The target is an HPt domain-containing protein from Bacteroidota.

Target sequence: MSDQGPDLSQLERLCRGDRNKMAAFIDQYLSDSPALFRMLEAACDSGDARALANAAHDLRPHVHFMGAKVLLDLLVTIDRDARQDPPVVRADLVKALLPMVSPLDKALRAVIHFDPGP

Starting nanobody binder, numbered sequentially along the chain: QVQLQESGGGLVQAGGSLRLSCAASGSTSSIIGMGWYRQAPGKEREFVAGISWLDRTTYADSVKGRFTISRDNAKNTVYLQMNSLKPEDTAVYYCAVRLGFSGLGGEKLFGTEDYWGQGTQVTVSS

Backbone model:
């Protein structure tokens, strides 16, 4: 299965093709997202379904515009299940999504910079 | 899967200019960045300049203000305009392209791979 990096078509539409604005949004995601994912993990670890739902919900637009569809789908499911009656904390899905964060960050950096390689 | 063809090298006197070109062919739709490296005799290969998919440029300190990287609209050809050349710029210049691809098994991972040209000689005489 081939992929050409993150799907930035939604970000491009938001920015109306302005590449400087796209790069600024990516910079902001890379700056802000570590704390947001830590909040998601902490809510999961504490078993606090309301906090987990809120953390997943808050992450969704960030991940949507960075074009990480698999990650977005996981967040949607986590959010939905944590709001059920009785609530379900999908620790399995949180643990599955966290390893995807660093590779996404690396791909996004490669889109905005051509850094020195070996 | 990507072939690189460099051109534009040669012999030039100090203070002169050269323009290097590197054309990529093959599976070029995955190119997310292009750049130039150089290697002088007895020295390690060093980064010179790069341009990203979103057109951000990066330059080594030793060439800032003298060299300009650019690329064509199709994003398959990268150029290096080298002005105010010094004998210290003498080196083999290598084009590099970066391809982006993903390989997330149960969880997909975004990765990159770099491809290198064979190099073109630039010699700056005093």
């Amino acid at each position: 299965m081939s992929d050409q990096g993150p799907d930035l078509s939604q970000l491009e539409r938001l920015c109306r093709g302005d590449r400087n604005k796209m790069a600024a949004f990516i910079d902001q995601y890379l700056s802000d997202s570590p704390a947001l994912f830590r909040m998601l993990e902490a809510a999961c670890d504490s078993g606090d379904a309301r906090a987990l739902a809120n953390a997943a919900h808050d992450l969704r637009p960030h991940v949507h515009f960075m074009g990480a569809k698999v990650l977005l789908d996981l967040l949607v499911t986590i959010d939905r299940d944590a709001r059920q009656d009785p609530p379900v904390v999908r620790a399995d899905l949180v643990k599955a999504l966290l390893p995807m964060v660093s590779p996404l960050d690396k791909a996004l950096r490669a889109v905005i910079h051509f850094d020195p390689g070996p | 899967q990507v072939q690189l063809q460099e051109s534009g090298g040669g012999l030039v006197q100090a203070g002169g200019s050269l323009r290097l070109s590197c054309a990529a062919s093959g599976s070029t739709s995955s190119i997310i960045g292009m750049g130039w490296y150089r290697q002088a005799p007895g020295k390690e290969r060093e980064f010179v300049a790069g341009i990203s998919w979103l057109d951000r440029t990066t330059y080594a300190d030793s060439v800032k203000g003298r060299f300009t990287i650019s690329r064509d609209n199709a994003k398959n050809t990268v150029y290096l305009q080298m002005n105010s050349l010094k004998p210290e710029d003498t080196a083999v210049y290598y084009c590099a392209v970066r391809l982006g691809f993903s390989g997330l098994g149960g969880e997909k991972l975004f990765g990159t791979e770099d491809y290198w040209g064979q190099g073109t000689q630039v010699t700056v005489s005093s």

All structures and binding effects described here were computed, and none was measured.

## Design 1

Four binder mutations came together: serine 30 to glutamine, methionine 34 to tryptophan, serine 52 to asparagine and serine 102 to arginine. Ser30 had grazed target Gln4, and Met34 target Phe114. Ser52 had packed against target Ile112 and His113, hydrogen-bonding to the Ile112 backbone, while Ser102 shared a backbone hydrogen bond with target Asp3.

Predicted affinity fell far below that of the starting design, which was kept. No reliable pose emerged, and no single mutation can be blamed.

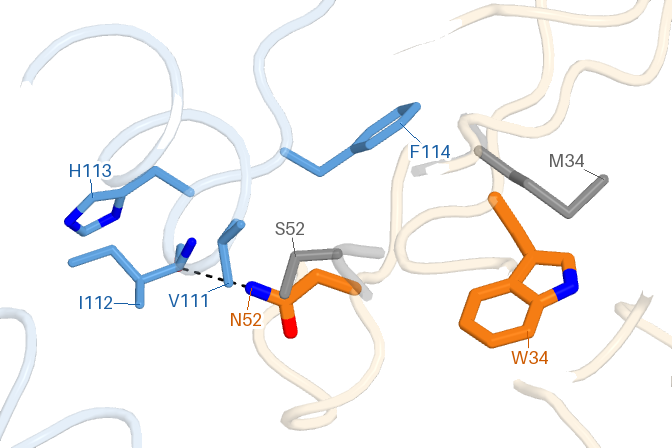
Serine 52 to asparagine and methionine 34 to tryptophan by target Val111 through Phe114, with old side chains gray, new ones orange and target residues blue. In every panel, a dashed line is a polar contact in that particular model; the text counts only contacts that most of the models share.

## Design 2

In the binder's CDR3 loop, phenylalanine 101 went to tyrosine, leucine 104 to glycine, lysine 108 to glycine and glycine 111 to arginine. Phe101 had brushed target Asp3, Leu104 had brushed target Met100, Lys108 had rested on target Met1, and Gly111 had no lasting contact.

This variant was predicted to engage the target more strongly, and all four mutations were carried forward. The new residues hardly touched the target, but binder Ile32 gained target Val111, binder Leu109 left target Pro103, and binder Phe110 traded target Leu104 for Lys106 and Ala110. The loop may have settled better, though which mutation helped is unknown.

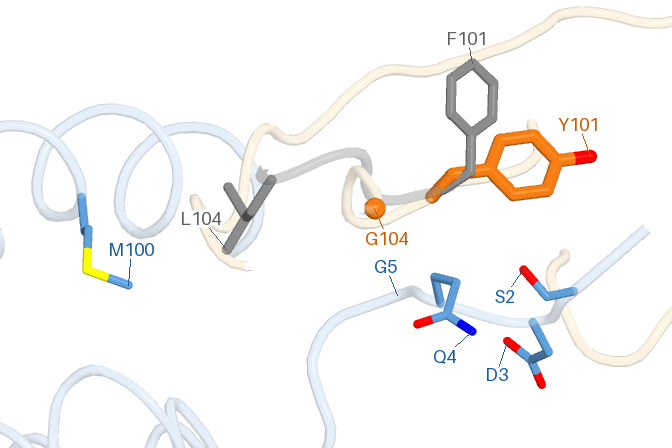
Phenylalanine 101 to tyrosine and leucine 104 to glycine, with target Asp3, Gln4 and Met100.

## Design 3

Binder serine 102, by now hydrogen-bonded to the backbone of target Gln4, was changed to glycine.

The modelled association improved greatly, making this the best design so far. Gly102 formed a backbone hydrogen bond with target Asp3. The starting serine had made that bond too, so it cannot explain everything; glycine's flexibility may let the loop reach it with less strain.

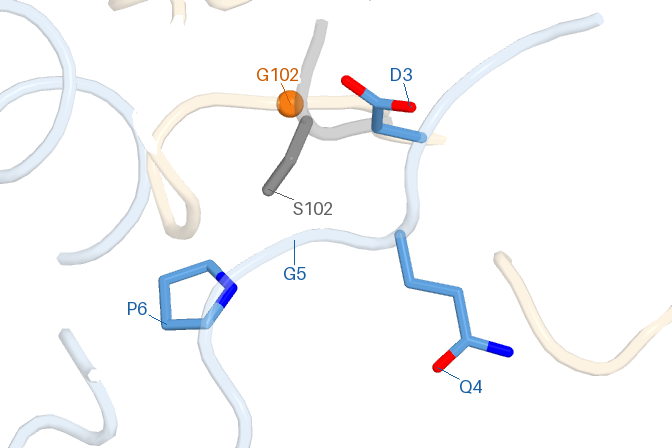
Serine 102 to glycine beside target Asp3 through Pro6.

## Design 4

In CDR2, binder isoleucine 51 went to phenylalanine. Ile51 had only skimmed target Phe114.

The predicted complex seemed far more loosely bound, and Ile51 stayed. There was no dependable pose to inspect. This position usually faces a nanobody's core, so the ring may have disturbed the loop's support.

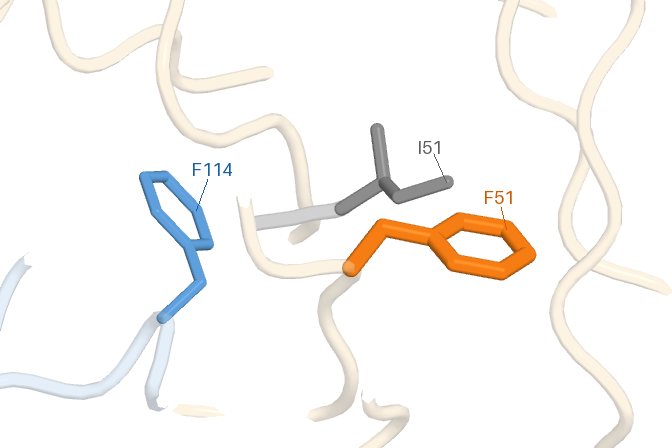
Isoleucine 51 to phenylalanine near target Phe114.

## Design 5

Binder aspartate 55, which formed a salt bridge with target Arg19, became threonine.

In silico, affinity declined relative to the best design so far, so Asp55 remained. Thr55 merely grazed target Arg19 and Asn20. A neutral side chain cannot replace the charge pair, and small gains elsewhere apparently did not compensate.

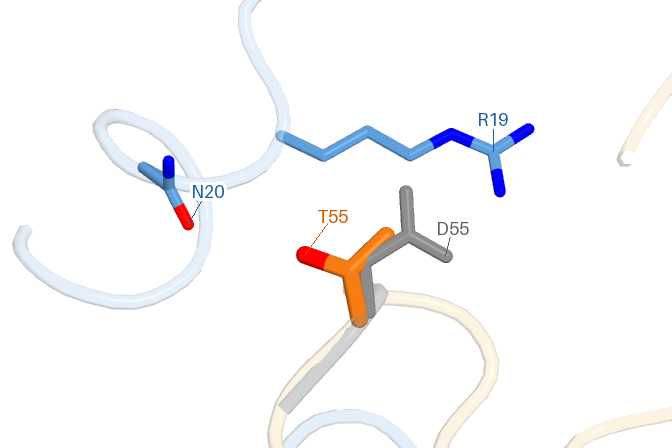
Aspartate 55 to threonine near target Arg19 and Asn20.

## Design 6

Binder leucine 54 was changed to phenylalanine. Leu54 had packed against target Arg19, Met22, Ala23 and Val111, and shared a backbone hydrogen bond with Val111.

The variant was predicted to engage the target far less strongly and was dropped. Phe54 reached further, to target Leu8, Ile26 and Ile112, but lost the backbone bond. Binder Ser52 and Trp53 also lost contacts with target Val111, as did binder Arg56 with target Ile112. The ring probably pried the loop out of place, so extra packing did not mean a better fit.

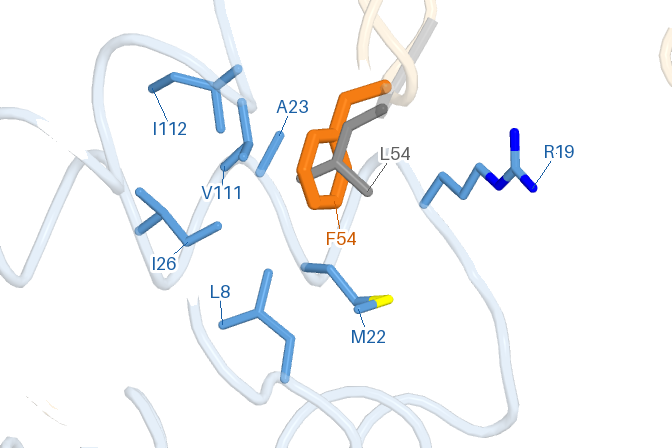
Leucine 54 to phenylalanine among target Leu8, Arg19, Met22, Ala23, Ile26, Val111 and Ile112.

## Design 7

Binder serine 52 went to alanine. The serine had packed against target Ile112 and His113 and hydrogen-bonded to the backbone of target Val111 and Ile112.

The modelled association improved, and Ala52 joined the best design so far. It kept the packing without those hydrogen bonds, while binder Tyr37 gained one to the backbone of target Pro116. Burying a hydroxyl means stripping away its water, a cost the serine's bonds may not have repaid.

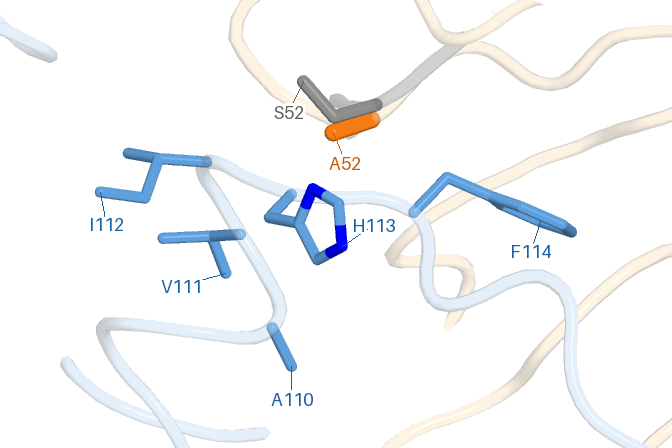
Serine 52 to alanine against target Ala110 through Phe114.

## Design 8

Binder glycine 105, a CDR3 residue in faint contact with target Val70, became tryptophan.

The computed complex seemed much more loosely bound, so the glycine was retained. Trp105 only brushed target Asp7, Gly67, Lys69 and Val70, while binder Ile32, Tyr37 and Arg56 lost contacts. The bulky ring seems to have found no pocket and unsettled the wider interface.

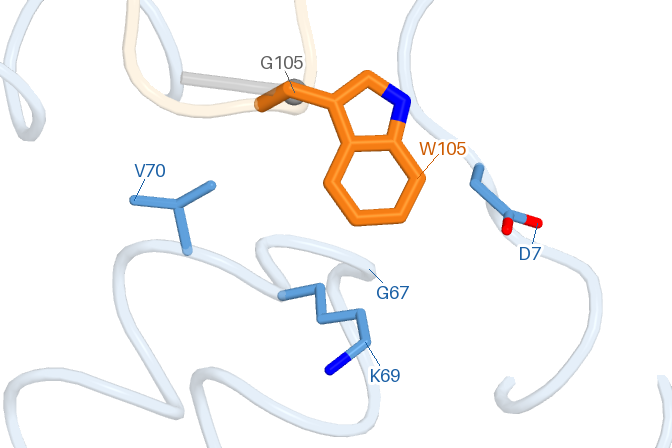
Glycine 105 to tryptophan near target Asp7, Gly67, Lys69 and Val70.

## Design 9

The binder mutations were glycine 50 to leucine, alanine 52 to valine, glycine 100 to aspartate and glycine 104 to alanine. Gly50 had grazed target Phe114, and Ala52 had packed on target Ile112 and His113. Gly100 had no lasting contact, while Gly104 skimmed the target around Pro6 and Ala68.

Predicted affinity dropped far below the best design so far, and the set was discarded. No convincing pose formed. Every mutation added bulk, so crowding is plausible, though its location is unknown.

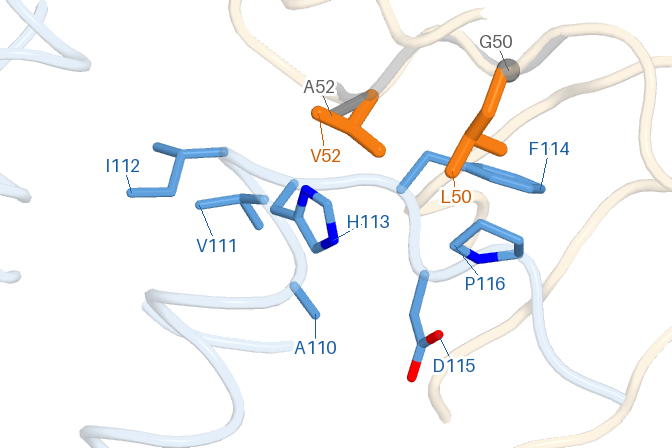
Alanine 52 to valine and glycine 50 to leucine, overlaid on the earlier pose by target Ala110 through Pro116.

## Design 10

Here binder serine 30 went to threonine, aspartate 55 to arginine, tyrosine 101 to leucine and leucine 109 to tryptophan. Ser30 had no stable contact, and Asp55 paired with target Arg19. Tyr101 and Leu109 lightly touched target Asp3 and Pro103, respectively.

The variant was predicted to engage the target much less strongly and was set aside. Its placement was uncertain. Repulsion between binder Arg55 and target Arg19 is a reasonable suspect, but was not tested alone.

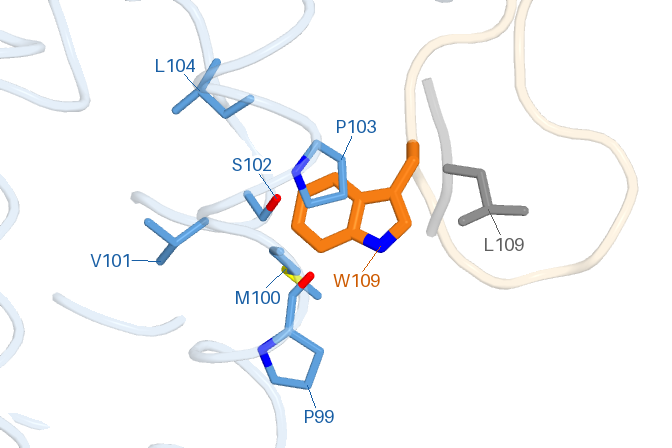
Leucine 109 to tryptophan, overlaid on the earlier pose by target Pro99 through Leu104.

## Design 11

This design changed binder glycine 50 to alanine, arginine 98 to leucine, glycine 105 to alanine and glutamate 107 to tyrosine. Gly50 and Gly105 had brushed target Phe114 and Val70, respectively. Arg98 had packed on target Phe114 and hydrogen-bonded to the target's Asp115 backbone, while Glu107 lay near the like-charged target Asp3.

The modelled association deteriorated sharply, leaving no trustworthy pose, and nothing was kept. Leucine cannot donate the arginine's side-chain hydrogen bond, which may have contributed.

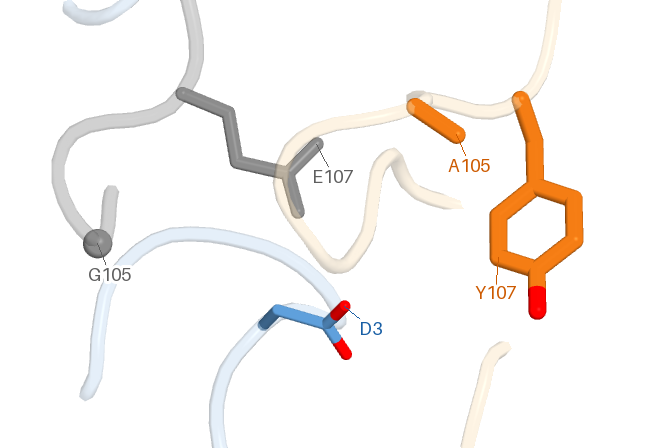
Glutamate 107 to tyrosine and glycine 105 to alanine, overlaid on the earlier pose with target Asp3.

## Design 12

Binder alanine 52, nestled against target Ile112 and His113, was changed to phenylalanine.

The predicted complex seemed far more loosely bound, and Ala52 stayed. No clear pose was found. This spot lies close to the target backbone and probably has room for alanine or serine but not a ring.

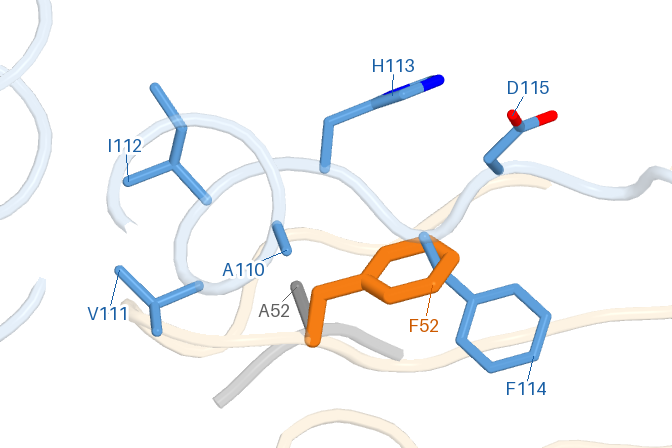
Alanine 52 to phenylalanine, overlaid on the earlier pose by target Ala110 through Asp115.

## Design 13

The binder received alanine 52 to aspartate, aspartate 55 to alanine, tyrosine 101 to valine and phenylalanine 110 to tyrosine. Ala52 had contacted target Ile112 and His113, Asp55 target Arg19, and Tyr101, faintly, target Asp3. Phe110 had lain against target Pro103, Lys106, Ala107 and Ala110.

In silico, affinity declined steeply, and the best design so far stood. Without a reliable pose the effects cannot be separated, although burying a charge and removing a salt bridge could both be costly.

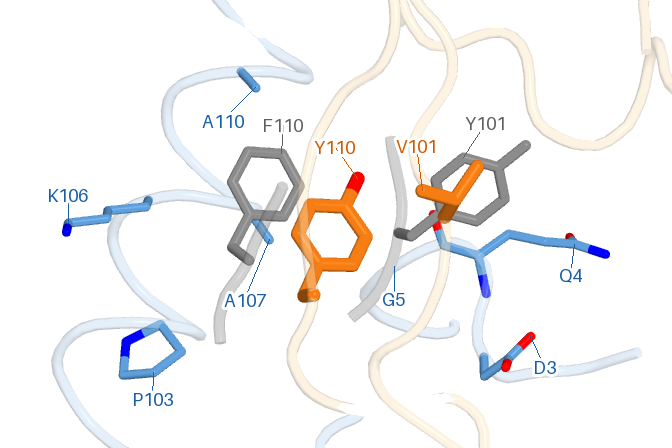
Phenylalanine 110 to tyrosine and tyrosine 101 to valine, overlaid on the earlier pose by target Asp3, Pro103, Lys106, Ala107 and Ala110.

## Design 14

Binder glycine 50, in light contact with target Phe114, became aspartate.

The variant was predicted to engage the target far less strongly, so Gly50 remained. The pose was unresolved. Leucine and alanine here had also fared poorly, albeit alongside other mutations, suggesting little room for any side chain.

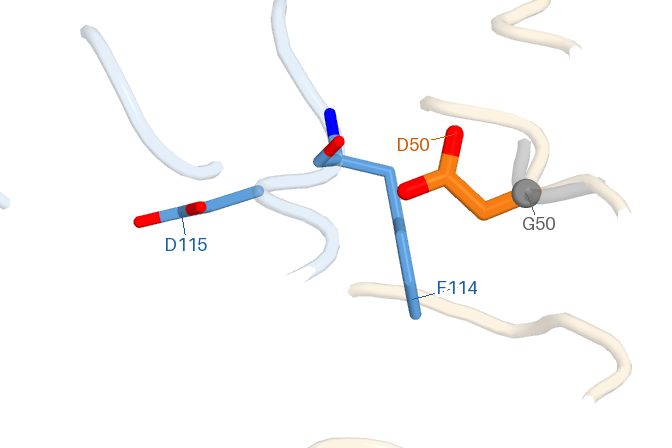
Glycine 50 to aspartate, overlaid on the earlier pose by target Phe114 and Asp115.

## Design 15

Binder arginine 56 went to phenylalanine. Arg56 had packed on target Ala23 and Ile112 and formed a salt bridge with target Asp27.

The modelled association deteriorated greatly, and the arginine was kept. No credible pose remained. Arginine offers a flexible hydrocarbon stem and a charged tip, and a rigid, neutral ring probably could not do both jobs.

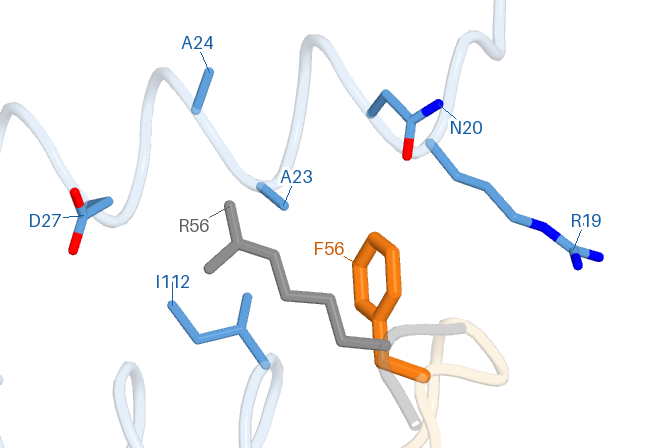
Arginine 56 to phenylalanine near target Ala23, Asp27 and Ile112.

## Design 16

Binder phenylalanine 110, which covered target Pro103, Lys106, Ala107 and Ala110, became valine.

The computed complex seemed more loosely bound, and Phe110 was retained. Val110 made no lasting contact and the binder shifted. Valine is hydrophobic too, but was probably too short to span this helical surface.

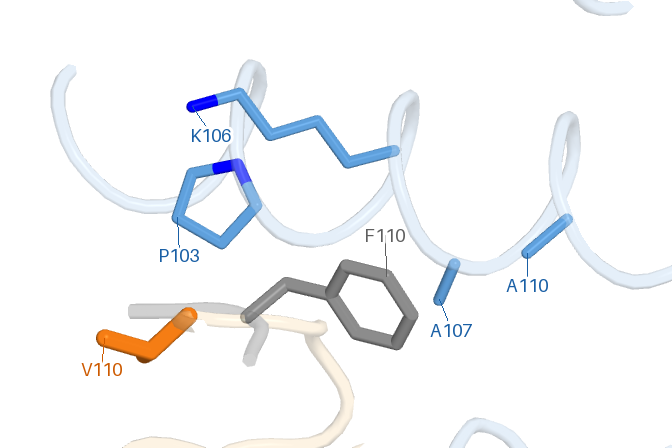
Phenylalanine 110 to valine near target Pro103, Lys106, Ala107 and Ala110.

## Design 17

Binder alanine 52 went to serine, leucine 54 to alanine, arginine 98 to lysine and glutamate 107 to leucine. Ala52 had touched target Ile112 and His113, and Leu54 target Arg19, Met22, Ala23 and the Val111 backbone. Arg98 had held target Phe114 and Asp115, and Glu107 sat near target Asp3.

Predicted affinity fell far below the best design so far, and the set was dropped. Ser52 regained a hydrogen bond to target Ile112, and Leu107 packed on target Ala68, Leu71, Met100 and Leu104. However, Ala54 touched only target Ile112, Lys98 merely grazed target Asp115, and binder Asp55 lost its salt bridge. Together, these losses probably outweighed the gains.

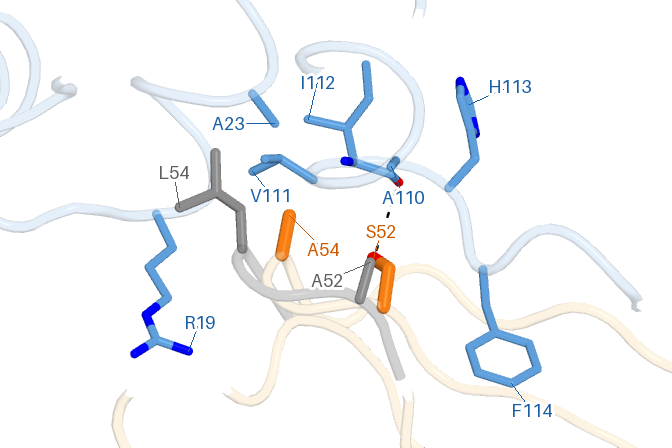
Leucine 54 to alanine and alanine 52 to serine among target Arg19, Ala23 and Ala110 through Phe114.

## What the predictions favor

Design 7 was the best overall, predicted to bind far better than the starting nanobody. It carried Ala52, Tyr101, Gly102, Gly104, Gly108 and Arg111.

Final sequence: QVQLQESGGGLVQAGGSLRLSCAASGSTSSIIGMGWYRQAPGKEREFVAGIAWLDRTTYADSVKGRFTISRDNAKNTVYLQMNSLKPEDTAVYYCAVRLGYGGGGGEGLFRTEDYWGQGTQVTVSS

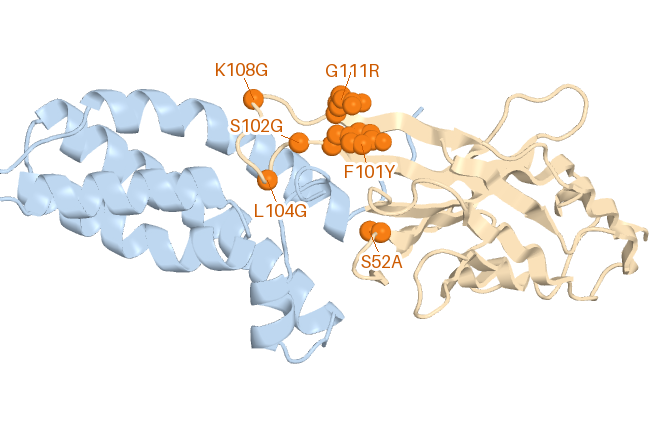
The final complex, with the target pale blue, the binder pale orange and the changed side chains as orange spheres.

The predictions favored a closely fitted CDR2: glycine at binder position 50, isoleucine at 51, a small nonpolar residue at 52, and leucine at 54, packing on target Met22 and Ala23 while its backbone bonded to target Val111. They also favored complementary charges, with binder Asp55 facing target Arg19 and binder Arg56 facing target Asp27.

In CDR3, they favored glycine at binder position 102 and a broad hydrophobic ring at 110, against target Pro103 through Ala110. Binder Tyr37, Phe47 and Arg98 held target Phe114 through Pro116, though none was tested alone. The changes to avoid, on these predictions, were added bulk at binder positions 50, 51, 52, 54 and 105, loss of either salt bridge, and shrinking Phe110.